A nanobody against a DUF1439 domain-containing protein from Burkholderiales

Target, a DUF1439 domain-containing protein: MRMWLAMVALGLLLGCSPEYNWRQMDVAGGMVQALFPDRPDVVRRTLKFAGQDVDFTMTAATVNGAVFAVGYAKLPEALVRDKAGRVRMGQTVVASFYQNLGIDVPDQLPAFGRPFDITGRPDGKKTMRLRAVTWVLPHALVEGIVTARADEFPESQANEFLQGLKAGDQ

Starting nanobody, numbered like the target by simple position along the chain: QVQLQESGGGLVEAGGSLRLSCLGSGLNVPFLTRGWFRQAPGKEREFVASIDPFKGTTNYADSVKGRFTISRDNAKNTVYLQMSSLKPEDTAVYYCAGLTIYGRRVWGQGTQVTVSS

The two are predicted to dock like this:
Amino acid sequence: MRMWLAMVALGLLLGCSPEYNWRQMDVAGGMVQALFPDRPDVVRRTLKFAGQDVDFTMTAATVNGAVFAVGYAKLPEALVRDKAGRVRMGQTVVASFYQNLGIDVPDQLPAFGRPFDITGRPDGKKTMRLRAVTWVLPHALVEGIVTARADEFPESQANEFLQGLKAGDQ
Amino acid sequence: QVQLQESGGGLVEAGGSLRLSCLGSGLNVPFLTRGWFRQAPGKEREFVASIDPFKGTTNYADSVKGRFTISRDNAKNTVYLQMSSLKPEDTAVYYCAGLTIYGRRVWGQGTQVTVSS
């Protein structure tokens, strides 16, 4: 049944999008405020980064094949005191987006705090598009991510999601 | 680095049951969409089932709905495929798969399932 496609098309003509159920959420224990296009779920893990254990939380919702995610890493004290180390961590995170999309890392990385797009074929077949933003804060690293097939990328919803992120000191 | 390891394949008579297991190793395993694909001799690899890492939403190919069940055990990083009411048409190499949120797919080595008539 393709009734939901017809409803989405009609909703666009009327300014409605019935497949999106926008929710204001406090994520990462309230350290990030985010506006999700549907009720998200959370997964937690511990990463090793520069010899330090870093607690990482990913909060994500999937709508129409697009993933909307917020990543939050609470920095250990060693990195809180090390500005150059935090910048390197942020740069490594940004570079990883290119690698995950199967694209060479550019010589000049996108600036922190500004959204950017990457299009690539992460497994050599399906073309995927990523829009991301990364913040490097004194006590945390925050990322906002939207991924989808390039031909189905939700342009306006990705903008609304990423523009609605508030990370602590914002 | 993600690695996937299948087990549980074998020979079974039509109408029988098997349970496949897929053990994941690596830091990113909890964030993968996990699933199963199969490839019969002379055919292209086809989707069987998947389970979402966040909400646990499942999806099935029409050819297996009602007969196969995908499930997971997060504590063991393991995904299962319970196969029931097996038919000779289900004979294939079954591959465990993981899909990152970026669209990168990782494959296991495959396990043979053979259903005799």
């Amino acid at each position: 049944m393709r009734m939901w496609l017809a409803m989405v098309a009609l909703g666009l003509l009327l300014g409605c999008s019935p497949e999106y159920n926008w929710r204001q959420m406090d994520v990462a224990g309230g350290m990030v405020q985010a506006l999700f296009p549907d009720r998200p779920d959370v997964v937690r893990r511990t990463l090793k980064f520069a010899g330090q254990d870093v607690d990482f939380t990913m909060t994500a919702a999937t709508v129409n094949g697009a993933v909307f995610a917020v990543g939050y890493a609470k920095l250990p004290e060693a990195l809180v005191r090390d500005k150059a180390g935090r910048v390197r961590m942020g740069q490594t995170v940004v570079a990883s987006f290119y690698q995950n999309l199967g694209i060479d890392v550019p010589d000049q990385l996108p600036a922190f705090g500004r959204p950017f797009d990457i299009t690539g074929r992460p497994d050599g077949k399906k073309t995927m598009r990523l829009r991301a933003v990364t913040w490097v804060l004194p006590h945390a690293l925050v990322e906002g991510i939207v991924t989808a097939r390039a031909d189905e990328f939700p342009e306006s919803q990705a903008n609304e999601f990423l523009q609605g992120l508030k990370a602590g000191d914002q | 680095q993600v690695q996937l390891q299948e087990s549980g394949g074998g020979l079974v008579e039509a109408g029988g049951s098997l349970r496949l297991s897929c053990l994941g190793s690596g830091l990113n395993v909890p964030f993968l969409t996990r699933g199963w694909f199969r490839q019969a001799p002379g055919k292209e690899r086809e989707f069987v089932a998947s389970i979402d890492p966040f909400k646990g939403t499942t999806n099935y190919a029409d050819s297996v709905k009602g007969r196969f069940t995908i499930s997971r055990d997060n504590a063991k990083n393991t995904v299962y495929l319970q196969m029931s009411s097996l038919k000779p048409e289900d004979t294939a190499v079954y591959y465990c798969a993981g899909l990152t949120i970026y669209g990168r797919r990782v494959w296991g080595q495959g396990t043979q399932v053979t259903v005799s008539s």

Both the structures and the verdicts on binding below were computed, never measured at the bench.

1. The first candidate carried one replacement, N28D, in CDR1, the first of the binder's three variable loops. It is predicted to leave binding about where it was, so the starting nanobody remained the working design. N28 had made no lasting contact with the target, whereas D28 formed a hydrogen bond to the target's N100. Elsewhere, the binder's P30 settled against the target's L47, while I101 lost its contact with V67 and the binder's R72 came near the target's R45. Two positive charges close together are unfavorable, which may have helped cancel the gain.

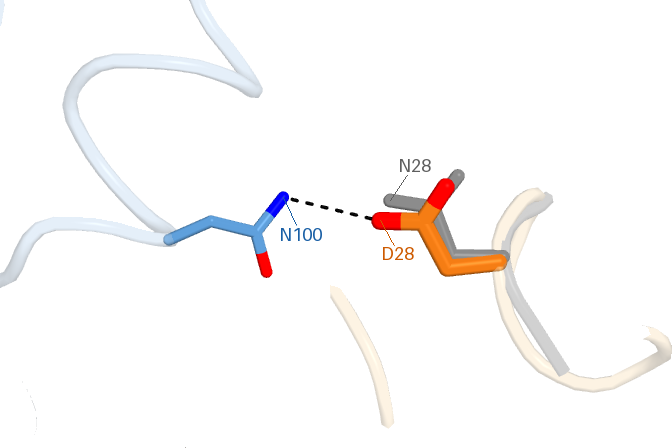
N28D in close-up, with the old side chain in gray, the new one in orange and the target's N100 in blue. Here and below, any dashes link polar atoms that lie close in one sampled model; a bond that most other predictions lack is treated as absent in the text.

2. The next candidate combined three replacements in CDR3: I101L, Y102L and R104A. Together they are predicted to impair binding, and the working design stayed unchanged. I101 had rested against the target's M58 and V67, and its backbone had hydrogen-bonded to T147; L101 merely grazed V67 and T147. L102 kept the neighbors Y102 had (F97, N100, L101 and L130) and added T147, while A104 moved against N100. The weakened hold at 101 is a plausible cause, but with three changes made at once, the blame cannot be assigned.

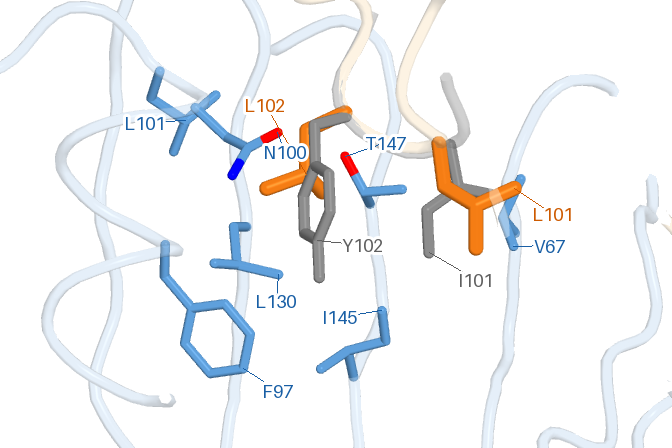
I101L and Y102L in close-up, with target residues including V67, F97, L101, L130 and T147.

3. This candidate brought together N28Y and P30F in CDR1 and R104A in CDR3. The set is predicted to improve binding, and it became the working design. Y28 lay against the target's F56, V93 and E143, where N28 had found nothing steady. F30 covered R45, F56 and M58, where P30 had only brushed V43. A104 sat against P122 and D123. The binder also shifted on the target: its F31 gave up V43, R45 and M58, while L27 reached T92, L32 reached V67 and N74 reached V43. Two added aromatic rings over a partly nonpolar surface probably helped, though the three replacements were not separated here.

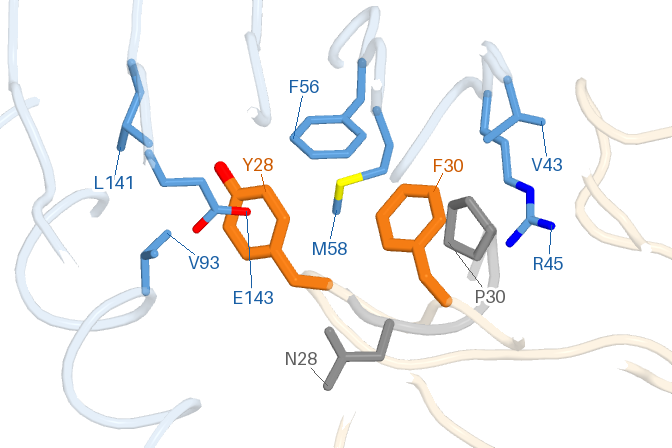
N28Y and P30F in close-up, the earlier binder laid onto the new pose, with target residues including R45, F56, M58, V93 and E143.

4. Three replacements followed, one in each variable loop: Y28W in CDR1, K55R in CDR2 and I101Q in CDR3. This candidate is predicted to bind far worse, and it was set aside. The model could not place it reliably, so there are no new contacts to read. At stake were Y28's contacts with F56, V93 and E143, K55's salt bridge with the target's D41, and the backbone hydrogen bond from I101 to T147. Arginine keeps the positive charge of lysine, so the polar glutamine may be the likelier problem, but the trial does not isolate it.

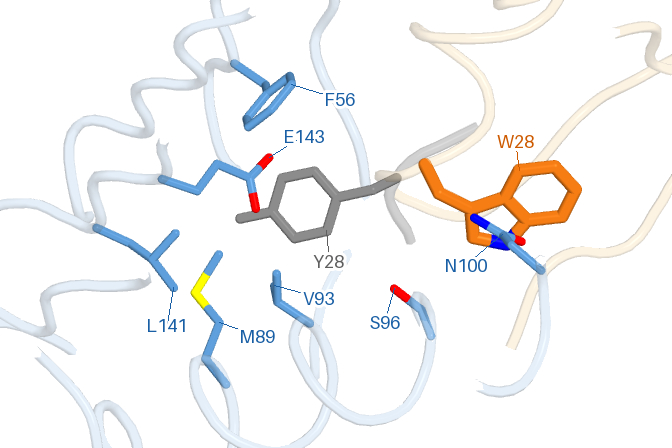
Y28W in close-up, with target residues including F56, V93, N100 and E143.

5. A single replacement came next, G103S in CDR3. It is predicted to impair binding, and the working design was kept. G103, which has no side chain, had lightly touched the target's P122, D123, K126 and M128. S103 pressed against M128 alone. One reading is that even a small polar side chain is poorly suited to this tight spot beside a nonpolar methionine.

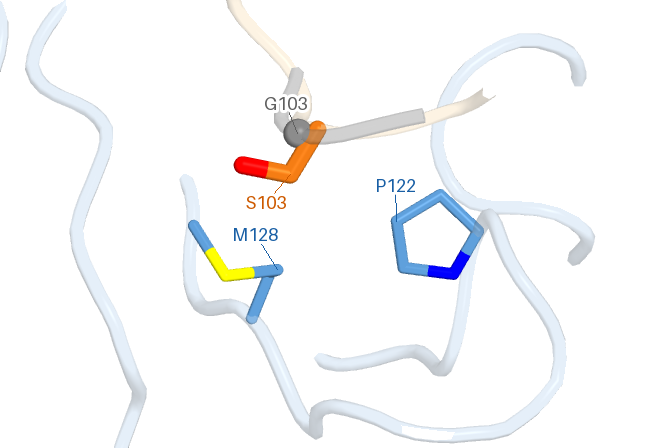
G103S in close-up, with the target's P122 and M128.

6. Y102N, also in CDR3, was tried alone. It is predicted to impair binding severely, and the working design stood. Y102 had lain across the target's F97, N100, L101 and L130, a largely nonpolar patch. With asparagine there, the model gave no dependable arrangement of the two proteins. Asparagine is smaller, more polar and not aromatic, so it probably cannot cover that patch as tyrosine does.

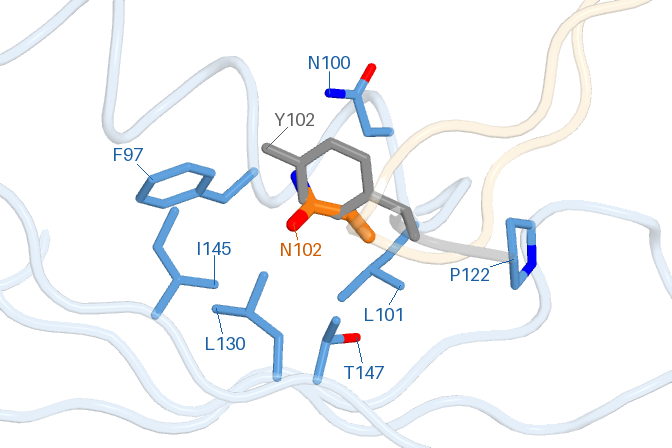
Y102N in close-up, with target residues including F97, N100, L101 and L130.

7. Another triple candidate paired Y28N in CDR1 with I101L and A104R in CDR3. Binding is predicted to be essentially unchanged, so the replacements were not carried forward. N28 exchanged Y28's contacts with F56, V93 and E143 for a hydrogen bond to the target's S96 and contact with F97. L101 kept the backbone hydrogen bond to T147, and R104 still rested against P122, though no longer against D123. The binder's F54 lost its contact with M58. New polar contacts at 28 may have made up for the lost ring, but one change could also have masked another.

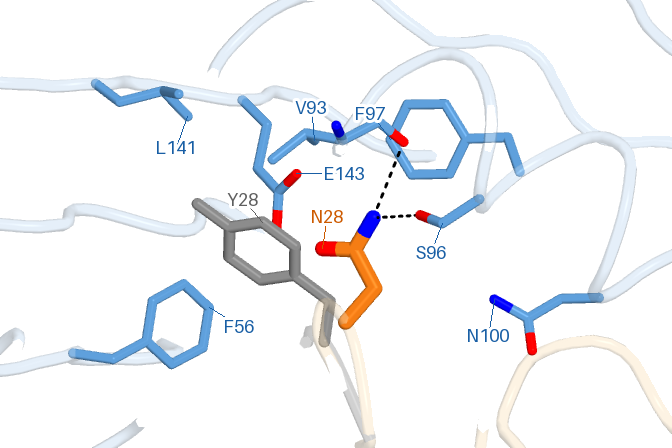
Y28N in close-up, with target residues including F56, V93, S96, F97 and E143.

8. Position 102 was changed again, this time as Y102R alone. The replacement is predicted to make binding far worse, and the working design was retained. Again no trustworthy pose emerged, so the contacts of Y102 with F97, N100, L101 and L130 have no counterpart to compare. Arginine is long enough to reach across a surface, but it would bring a positive charge to a mostly nonpolar patch, a likely penalty.

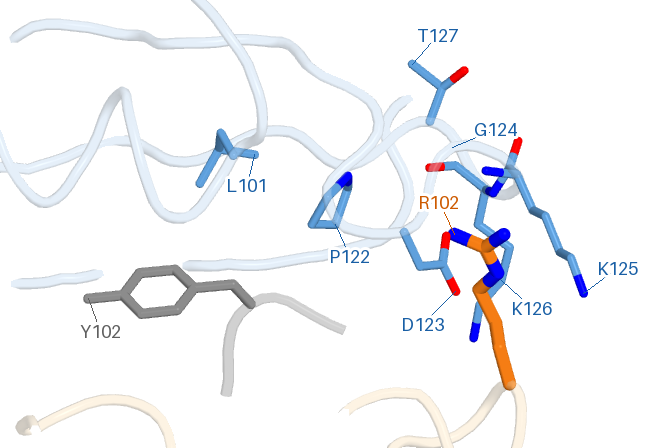
Y102R in close-up, the variant laid onto the earlier design's pose, with target residues including L101, P122, D123 and K126.

9. This candidate changed L27I in CDR1, K55Y in CDR2 and R105Y in CDR3. The combination is predicted to impair binding, and it was dropped. L27 had lain against the target's T92 and V93, but I27 only skimmed L47. K55 had held D41 in a salt bridge, which the uncharged Y55 could not form; it just touched D41. R105's slight contact with D123 disappeared with Y105. Losing the charge pair is a reasonable suspect, though not a proven one.

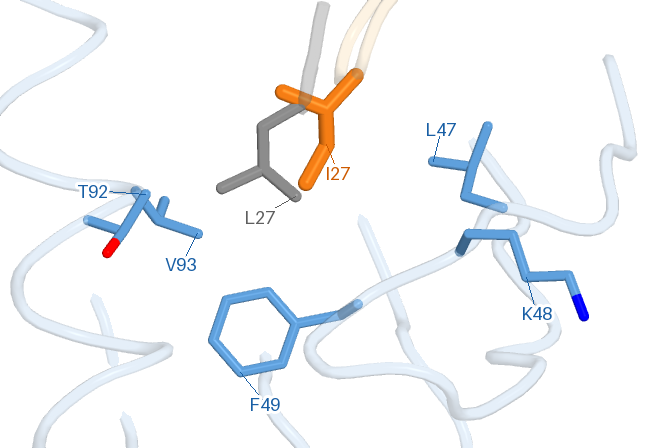
L27I in close-up, with target residues including L47, T92 and V93.

10. L99I was a lone replacement in CDR3. It is predicted to improve binding, and the working design now carried I99. Neither L99 nor I99 had a steady contact with the target, so the interface does not explain the gain. An effect on the loop's own shape is possible, but nothing here shows it.

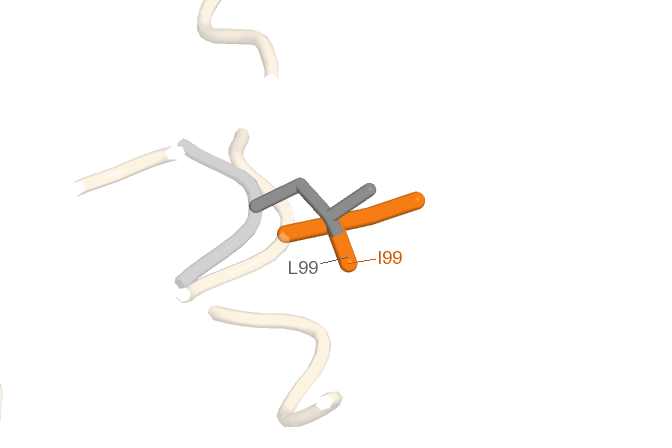
L99I in close-up, with no target residue near enough to be drawn.

11. I101H was next, again alone in CDR3. It is predicted to impair binding badly, and I101 was kept. That isoleucine had rested against the target's M58 while its backbone hydrogen-bonded to T147. The histidine version gave no reliable pose. Its more polar ring probably suits the place beside M58 less well than a purely nonpolar side chain.

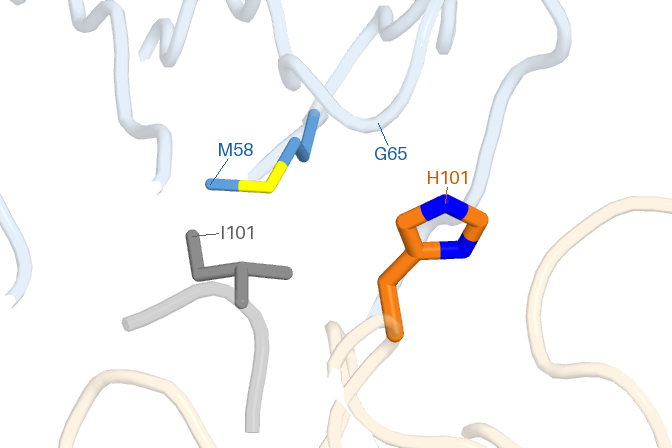
I101H in close-up, the variant laid onto the earlier design's pose, with the target's M58 and G65.

12. G103K returned to the glycine in CDR3. It is predicted to make binding far worse, and G103 stayed. The lysine did find partners: its side chain hydrogen-bonded to the backbone of the target's G65 and lay against M128. Meanwhile, L27 lost its contact with T92. As with serine at this position, a side chain seems unwelcome, perhaps because there is little room for one, and the extra hydrogen bond did not compensate.

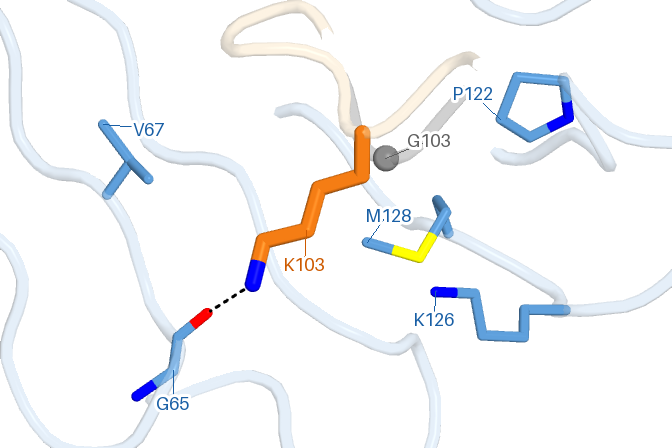
G103K in close-up, with target residues including G65, K126 and M128.

13. F30L tested CDR1 by itself. It is predicted to impair binding severely, and F30 remained. The phenylalanine had covered the target's V43, R45, F56 and M58; the leucine kept only R45. The binder's F31 regained V43, but L27 lost T92, Y28 lost E143, and the backbone hydrogen bond from V29 to R45 vanished. Leucine is nonpolar too, so the smaller size and missing aromatic ring probably account for the lost coverage.

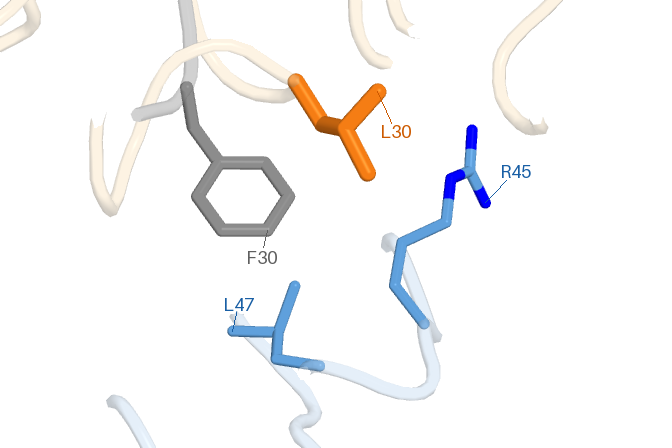
F30L in close-up, the earlier binder laid onto the new pose, with the target's R45 and L47.

14. R105L, near the end of CDR3, was also made alone. It is predicted to improve binding greatly, and it joined the working design. R105 had only touched the target's D123, without a salt bridge, whereas L105 hydrogen-bonded to D123 through its backbone. In CDR1, L27 gained contact with S96 and a backbone hydrogen bond to N100, and Y28 reached M58. These added contacts fit the gain, but they do not show why leucine's side chain in particular should produce them.

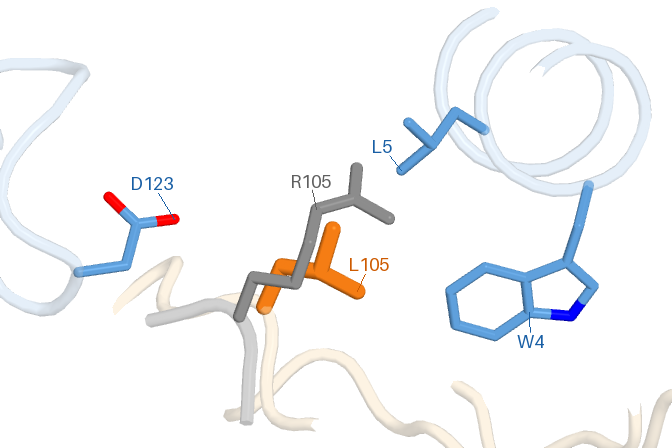
R105L in close-up, with the target's W4, L5 and D123.

15. The next candidate joined Y28F and F30L in CDR1 with G98N in CDR3. It is predicted to bind far worse, and the working design did not change. Y28 had touched F56, M58, V93, F97, E143 and I145 and hydrogen-bonded to E143; phenylalanine lacks the hydroxyl needed for that bond. F30 had covered V43, R45 and M58, while G98 had no steady target contact. No reliable pose was obtained. F30L had already been costly alone, so it may account for much of the loss, but the other two replacements cannot be cleared.

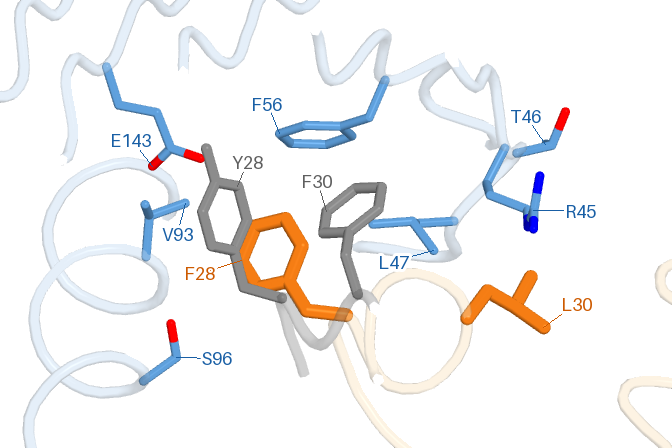
Y28F and F30L in close-up, with target residues including R45, F56, V93 and E143.

That was the last candidate. The best design overall was the one reached with R105L. It differs from the starting nanobody by N28Y, P30F, L99I, R104A and R105L, and its binding is predicted to be far stronger.

Final nanobody: QVQLQESGGGLVEAGGSLRLSCLGSGLYVFFLTRGWFRQAPGKEREFVASIDPFKGTTNYADSVKGRFTISRDNAKNTVYLQMSSLKPEDTAVYYCAGITIYGALVWGQGTQVTVSS

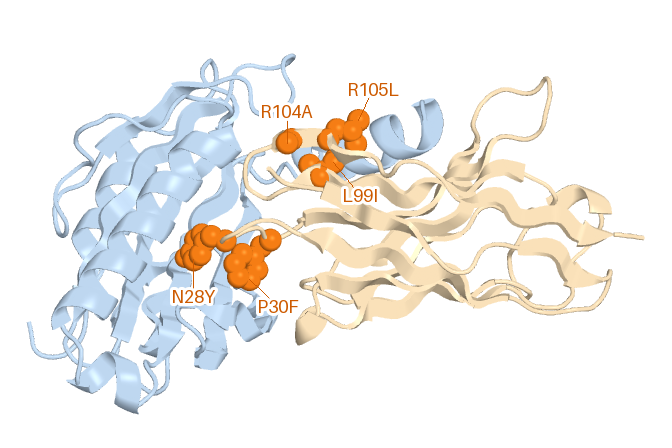
The whole final complex, with the target in pale blue, the binder in pale orange and the side chains that differ from the start as orange spheres.

What does this target want from a binder? The predictions favor an aromatic patch in CDR1 and a largely nonpolar CDR3, with a positive charge between them in CDR2. The clearest CDR1 lesson is phenylalanine at 30, over the target's V43, R45 and M58, because leucine alone was costly there. Tyrosine at 28 makes broad contacts and bonds to E143, but its separate value is unsettled, since asparagine appeared in a combination that held even.

In CDR3, tyrosine at 102 suits the patch formed by F97, N100, L101 and L130; asparagine and arginine are best avoided. Isoleucine at 101 fits beside M58, and histidine does not. Leucine there gave mixed results, always alongside other changes. Position 103 should stay glycine, since both serine and lysine were predicted to hurt. Leucine at 105 and isoleucine at 99 are favored, although contacts explain the first only partly and the second not at all. Alanine at 104 remains unresolved.

In CDR2, lysine at 55 is worth keeping for its salt bridge with D41, though it was replaced only in combinations. F54, which lies against D41, V42, V43, M58 and A60, was never varied, so its importance is inferred from contacts alone. The broader caution is that a new hydrogen bond is not enough if gaining it disturbs a well-fitted loop.